Nanobody edits against a DUF4031 domain-containing protein

The target is a DUF4031 domain-containing protein from Actinomycetota, and the sequence used may be a single domain of it. Its binding site combines helices, loops and a strand residue. All structures and binding effects here are model predictions, and experiments might show otherwise.

Target sequence: MSVYVDQLIDYGETARKRRLPDTRWCHLTADTRQELHRFAARIGLRRTWFQDPVVSGKPWPAKPGSPHARMWHYDLTPGKRAAAIRAGAIEITNTEMSAVMNKEGR

Starting nanobody, 119 residues: QVQLVESGGGLVQPGGSLRLSCAASGFTFSDSYFYWVRQAPGKGPEWLSHMDDDGSTIKYTDSVKGRFTISRDNAKNTLYLQMNSLKPDDTAVYYCVALPLSRGPTFYWGQGTQVTVSS

Predicted starting complex, target first:
């Protein structure tokens, strides 16, 4: 049972145009959806912030079974990233996050 | 580091055509999803078109269907948007956006190129 956070990316002007509360964001995922939702709740994330590429339609829904469809996650600010690490999330690189998310059957 | 640079914008008369290019570097171009997005003055971003990694899925928003065509050249690491039958309402900054599948669920944006359609 493992939960992962990747590296912060600075979205700069793009984040400001979208009126996000911070320009730096990273991702939180887990080996299973159930583990992810339990962990996210523990660190104060709302379930409605969950990003499911097949459902959310950003900008178009991902095709079921595609690489993008497997990339379900929560978006974290730097403060929530620190909270996740304190709560036991494993820090990984963005390339390692892609490997975690690319597993068949997710 | 990921870099996307748009070019080909400019001033064009209504009914005219433009071809936008997006030169990409710092990621595996052929293993990436791509999008074109525009933002007109005083409006939120409008996602215009999408192409998946092998080109088997191509999408357009209704306002540009039949007029705009997304394409790519993997050998040149370049994405294109052919824009025909341009209207004043197409005036906007146009952005290239990438989702490199090897870098998780992160969208990367270019700085944009201005397209102005007027007499």
């Amino acid at each position: 049972m493992s939960v992962y956070v990747d590296q912060l990316i600075d979205y700069g002007e793009t984040a400001r145009k979208r009126r996000l509360p911070d320009t730096r964001w990273c991702h939180l995922t887990a080996d299973t959806r159930q583990e992810l939702h339990r962990f996210a709740a523990r660190i104060g994330l709302r379930r409605t912030w969950f990003q499911d590429p097949v459902v959310s339609g950003k900008p178009w829904p991902a095709k079921p079974g595609s690489p993008h469809a497997r990339m379900w996650h929560y978006d974290l600010t730097p403060g929530k990233r620190a909270a996740a690490i304190r709560a036991g999330a494993i820090e990984i690189t963005n390339t390692e996050m892609s490997a975690v998310m690319n597993k068949e059957g997710r | 580091q990921v870099q996307l640079v748009e070019s080909g914008g400019g001033l064009v008369q209504p009914g005219g055509s433009l071809r936008l290019s997006c030169a990409a570097s710092g990621f595996t171009f052929s293993d990436s999803y791509f999008y074109w997005v525009r933002q007109a003055p005083g409006k939120g971003p409008e996602w215009l078109s999408h192409m998946d990694d092998d080109g088997s899925t191509i999408k357009y928003t209704d306002s540009v269907k039949g007029r705009f065509t997304i394409s790519r050249d993997n050998a040149k690491n370049t994405l294109y948007l052919q824009m025909n039958s341009l209207k004043p309402d197409d005036t906007a900054v146009y952005y290239c956006v990438a989702l490199p599948l090897s870098r998780g669920p992160t969208f990367y944006w270019g700085q944009g190129t201005q397209v102005t359609v007027s007499s």

Residues are numbered sequentially along each chain, without an antibody numbering scheme. At the start, the nanobody's CDR1 and CDR2 loops face target P59, W60 and H68, while CDR3 reaches from target P67 to H27 and I9. Every edit is in the binder, and each mutant is compared with the parent sequence, meaning the best design so far.

(1) P105L is predicted to bind far worse. In the parent sequence, this CDR3 proline nestles against target H27, M71, H73 and M101, whereas the leucine mutant cannot be placed reliably. Leucine is also nonpolar, so the loss may reflect proline's compact ring and its restraint on the loop backbone.

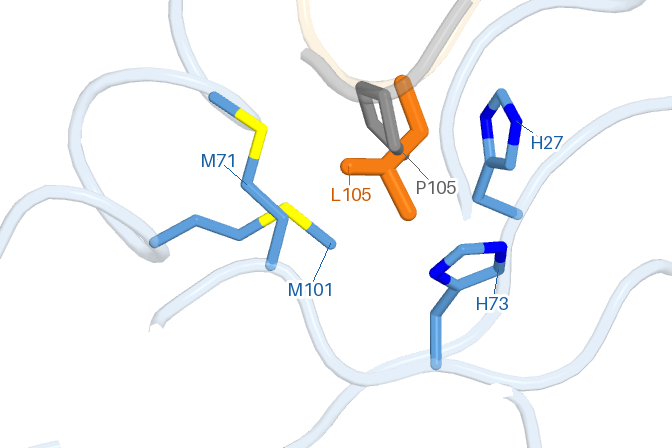
P105L laid onto the earlier pose near target H27, M71, H73 and M101, with the old side chain gray, the new one orange and target residues blue. Here and below, any dashes link polar atoms that lie close in one sampled model; the discussion ignores those that don't recur across predictions.

(2) Y35M is predicted to impair binding severely. The CDR1 tyrosine lies against target P59 and W60, and no dependable complex emerges with methionine. A flexible chain is probably a poor substitute for a flat aromatic face beside these rings.

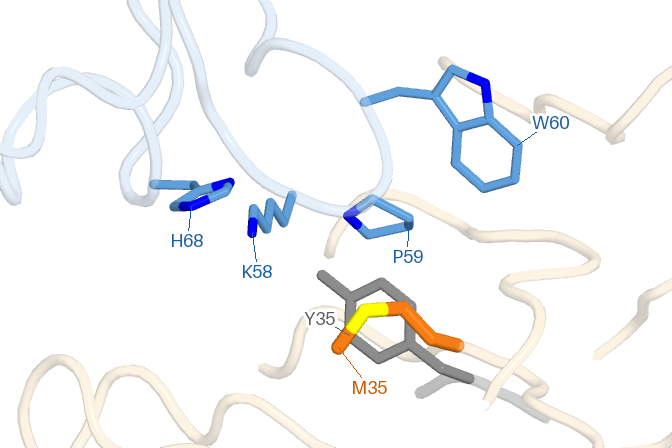
Y35M with target K58, P59, W60 and H68.

(3) With P105D and T106Y together, predicted affinity falls steeply. The proline's contacts and those of neighbouring T106 with target I9 give way to an uncertain binding mode. Either a charge beside the target methionines or added bulk beside I9 could be responsible.

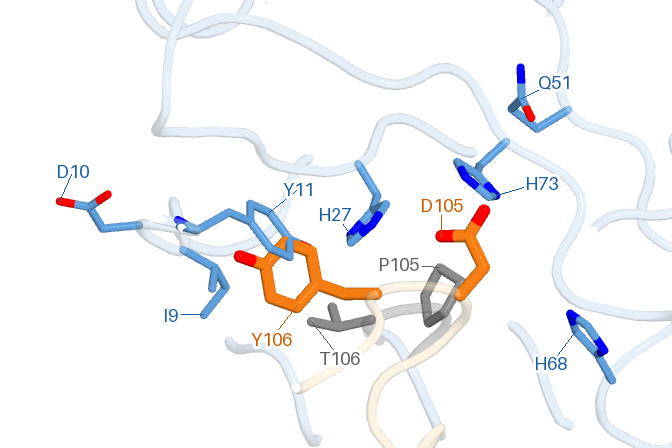
P105D and T106Y laid onto the earlier pose near target I9, Y11, H27 and H73.

(4) The predicted effect of T106I is strongly negative. Threonine touches target I9, but the isoleucine mutant has no reliable placement. Although isoleucine would suit I9 chemically, there may be too little room for it.

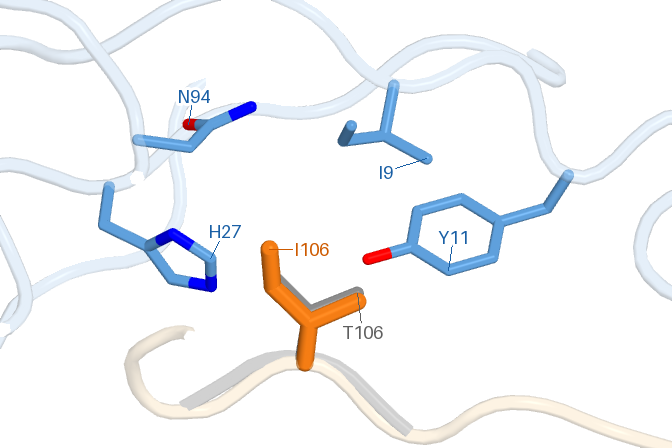
T106I with target I9, Y11, H27 and N94.

(5) T106A is predicted to improve binding. Alanine only grazes target I9, Y11 and H27, while binder Y108 now rests on I9. A smaller residue at 106 plausibly lets CDR3 settle so that the tyrosine takes over this nonpolar contact. T106A joins the parent sequence.

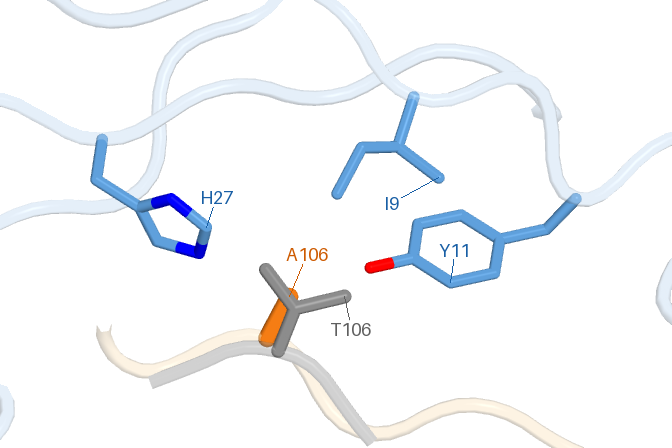
T106A with target I9, Y11 and H27.

(6) Y108L is predicted to diminish binding. The CDR3 tyrosine's contact with target I9 disappears, and leucine finds no lasting partner. It may lack the reach and breadth of the aromatic ring.

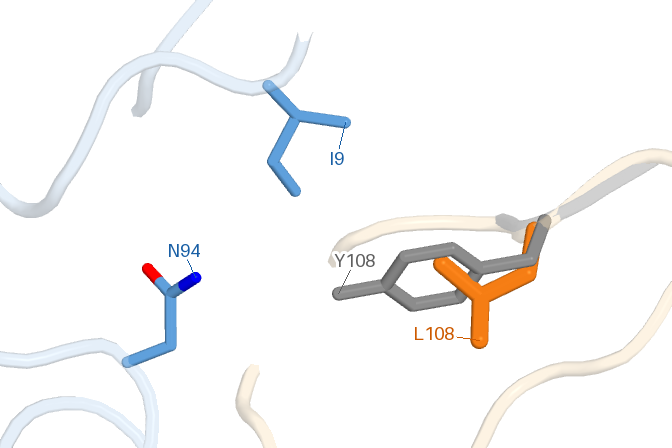
Y108L with target I9 and N94.

(7) L101I and S102D, both in CDR3, together raise predicted affinity. I101 keeps leucine's contact with target P67 but loses its backbone hydrogen bond to target S98. That bond now comes from the backbone of D102, where serine only brushed target N94, T95 and S98. Elsewhere, binder Y33 gains a hydrogen bond to the target H68 backbone, binder D52 forms a salt bridge with target K63, and binder L99 reaches target M71. This suggests a small reseating of the interface, which cannot be credited to either edit alone. Both are carried forward.

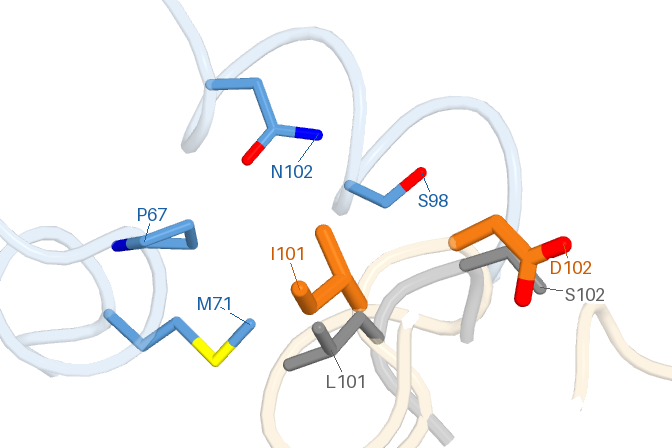
L101I and S102D with target P67, M71, S98 and N102.

(8) Y108M is predicted to bind much worse. Methionine only skims target I9, where tyrosine sat firmly, and a new backbone hydrogen bond from binder I101 to target S98 does not compensate. As with leucine, nonpolar character alone seems insufficient here.

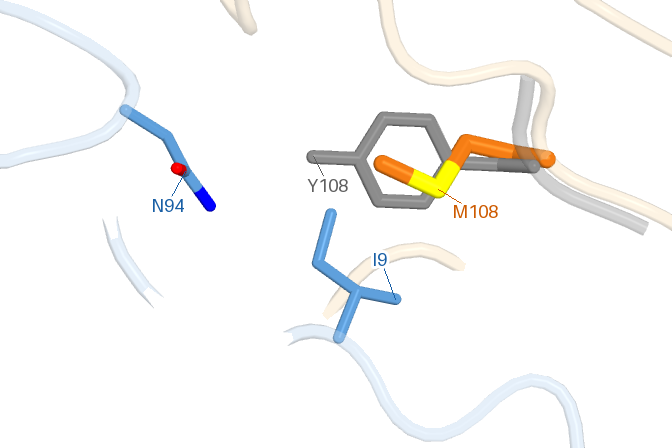
Y108M with target I9 and N94.

(9) For D53N, the predicted effect is positive. This CDR2 position makes only a glancing contact with target P67, as either aspartate or asparagine. The edit removes a negative charge with little change in shape, but the contacts do not explain the gain. D53N is kept in the parent sequence.

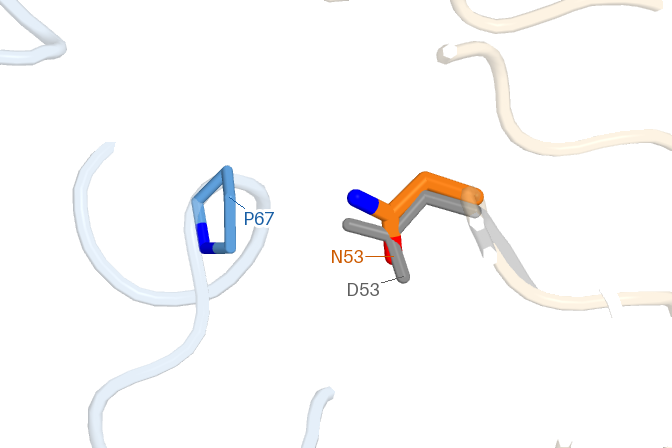
D53N with target P67.

(10) Combining Y33L and P105T is predicted to diminish binding sharply. In the parent sequence, Y33 of CDR1 leans on target H68 and hydrogen-bonds to its backbone, while P105 sits among the target's histidines and methionines. The mutant has no trustworthy pose, and the loss of tyrosine's hydroxyl and ring cannot be separated from the loss of proline.

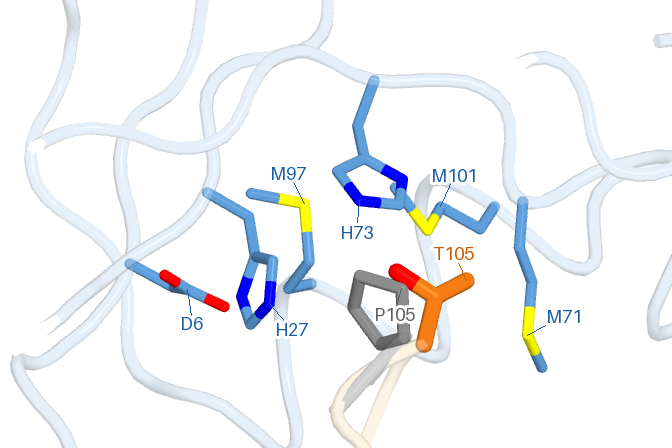
P105T laid onto the earlier pose near target H27, M71, H73 and M101.

(11) Predicted affinity falls markedly with L99Y. Like leucine, tyrosine at this CDR3 position contacts target H68 and M71, and the backbone of binder P105 even gains a hydrogen bond to target H27. The contacts do not account for the loss, though the larger ring may fit less comfortably.

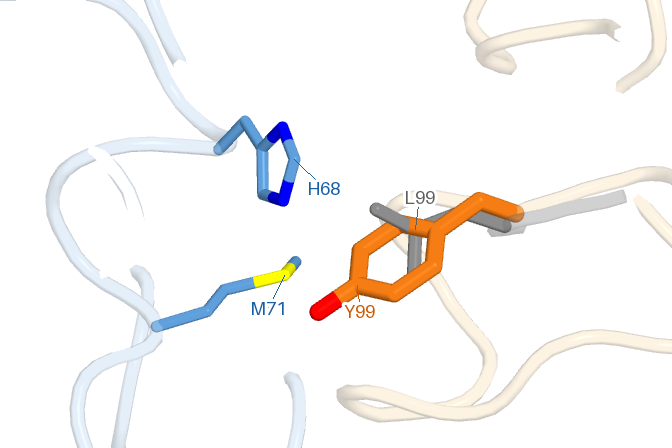
L99Y with target H68 and M71.

(12) D102Q is predicted to bind worse. In the current parent sequence, aspartate only lightly touches target T95 and S98, and glutamine does the same while also brushing N94. Aspartate's charge or shorter length may help, but such faint contacts leave the cause open.

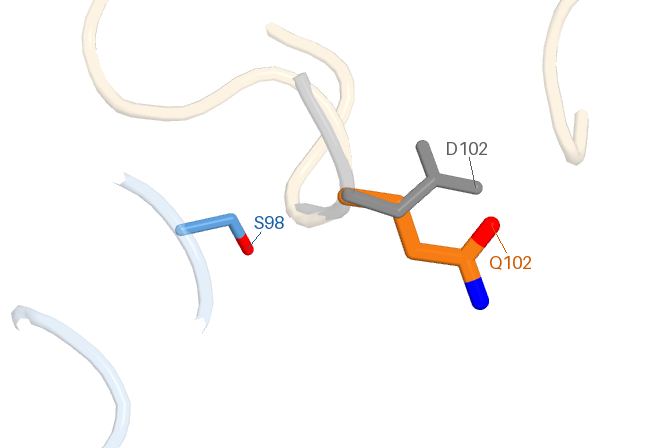
D102Q with target S98.

(13) D52H with P105I has a strongly negative predicted effect. D52 of CDR2, by now only marginally in contact with target K63, loses its complementary charge, and the proline facing target M71 and M101 becomes a bulkier, branched residue. The complex can no longer be placed with confidence. Losing proline could be enough, so little is learned about position 52.

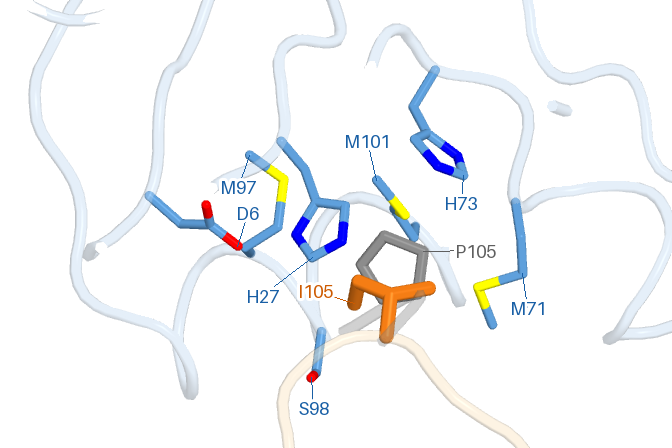
P105I with target H27, M71, H73 and M101.

(14) P105S is predicted to impair binding heavily. The proline's fit against target H27, M71, H73 and M101 is replaced by an unresolved binding mode. Serine is small, so crowding alone is unlikely to explain the losses at this position.

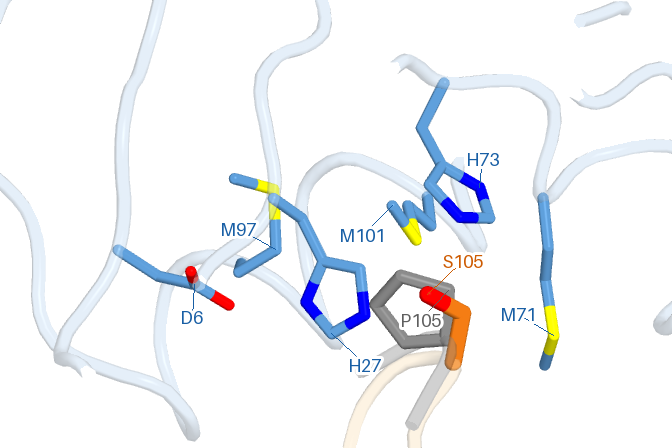
P105S with target H27, M71, H73 and M101.

(15) The mutant carrying Y33L and Y108F is predicted to bind far worse. L33 still touches target H68 but cannot make tyrosine's hydrogen bond to its backbone, while F108 keeps the contact with target I9. The missing bond is a plausible cause, although both edits remove a hydroxyl and neither is tested alone.

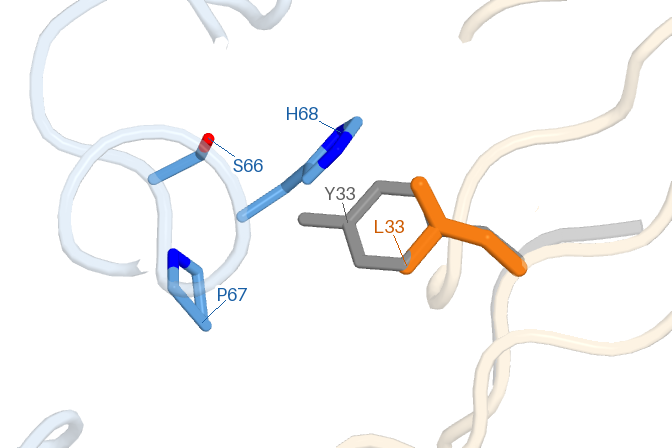
Y33L with target S66, P67 and H68.

(16) With K59L and P105T, predicted affinity drops sharply. Binder K59 in CDR2 lies along target W60, where lysine's long chain and charge can both suit the indole ring, and P105 holds its usual place by target H27. The mutant yields no convincing pose. Because proline is replaced too, the role of K59 remains unsettled.

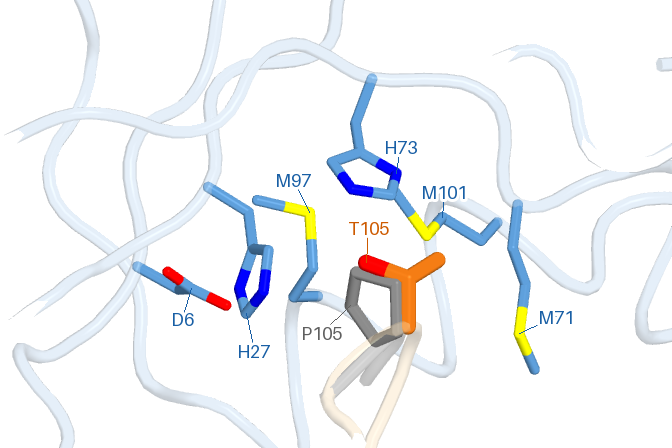
P105T laid onto the earlier pose near target H27, M71, H73 and M101.

(17) P105V and Y108H together are predicted to diminish binding greatly. Valine retains proline's contacts with target H27, M71 and M101 but misses H73. Histidine, smaller and more polar than tyrosine, loses target I9 and makes no other persistent contact. Either change could contribute.

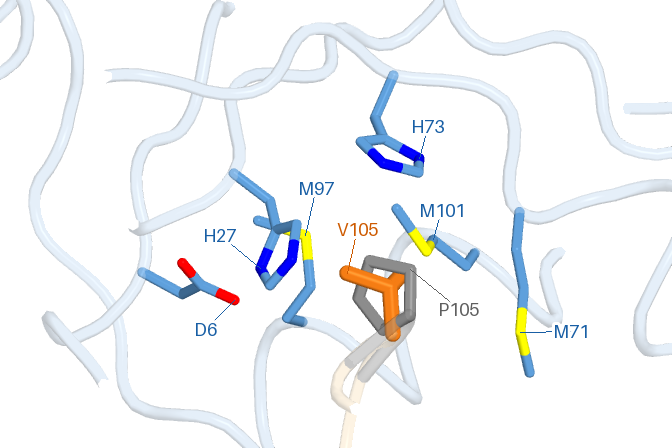
P105V with target H27, M71, H73 and M101.

(18) The predicted effect of P105F is strongly negative. Proline's contacts with target H27, M71, H73 and M101 again give way to an uncertain pose. An aromatic ring can pair well with histidine and methionine, but here it probably reproduces neither proline's fit nor its backbone geometry.

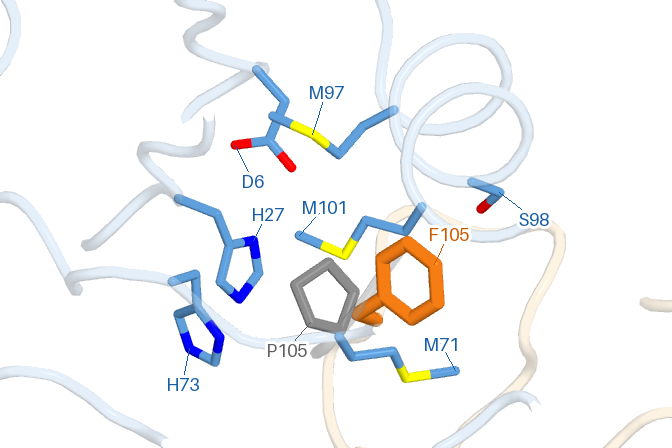
P105F with target H27, M71, H73 and M101.

(19) Y33W is predicted to bind much worse. Tyrosine's packing and hydrogen bond at target H68 vanish as the nanobody shifts, leaving tryptophan against target A99 and pulling binder Y108 off target I9. The larger ring apparently cannot stand in for tyrosine's shape and hydroxyl position.

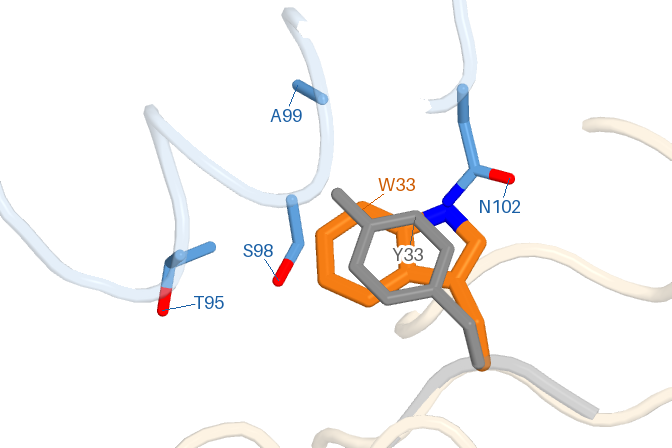
Y33W near target T95, S98, A99 and N102, with the old binder laid onto the new pose.

The best design overall is mutant 9, which carries D53N, L101I, S102D and T106A. It is predicted to bind far better than the starting nanobody, with moderate confidence in the modelled interface.

Final sequence: QVQLVESGGGLVQPGGSLRLSCAASGFTFSDSYFYWVRQAPGKGPEWLSHMDNDGSTIKYTDSVKGRFTISRDNAKNTLYLQMNSLKPDDTAVYYCVALPIDRGPAFYWGQGTQVTVSS

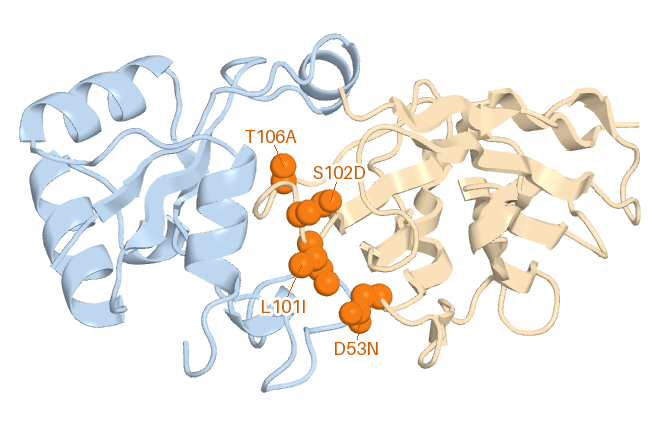
The final complex, with the target pale blue, the binder pale orange and side chains that differ from the start as orange spheres.

Against this target, the predictions favor proline at binder position 105, set against target H27, M71, H73 and M101. Every mutant lacking it, whether the replacement is small, branched, aromatic or charged, is predicted to bind far worse. They also favor a small residue at 106, with alanine preferred to threonine, and tyrosine at 108 to cover target I9.

Around target P67, H68 and M71, the favored binder residues are tyrosine at 33, for its ring and its hydrogen bond to the H68 backbone, and leucine at 99. Isoleucine at 101 paired with aspartate at 102 is also preferred, as is asparagine at 53, for reasons the contacts leave unclear. Target W60 is met by binder Y35, W47, H50 and K59, of which only Y35 is tested alone, with tyrosine favored over methionine. The final model adds untested support from binder Y95, G104, F107 and W109, at target K17, N94, K58 and T14 respectively.

The predictions argue against replacing P105, enlarging positions 33, 99 or 106, lengthening D102 to glutamine, or trading the tyrosines at 35 and 108 for non-aromatic nonpolar side chains.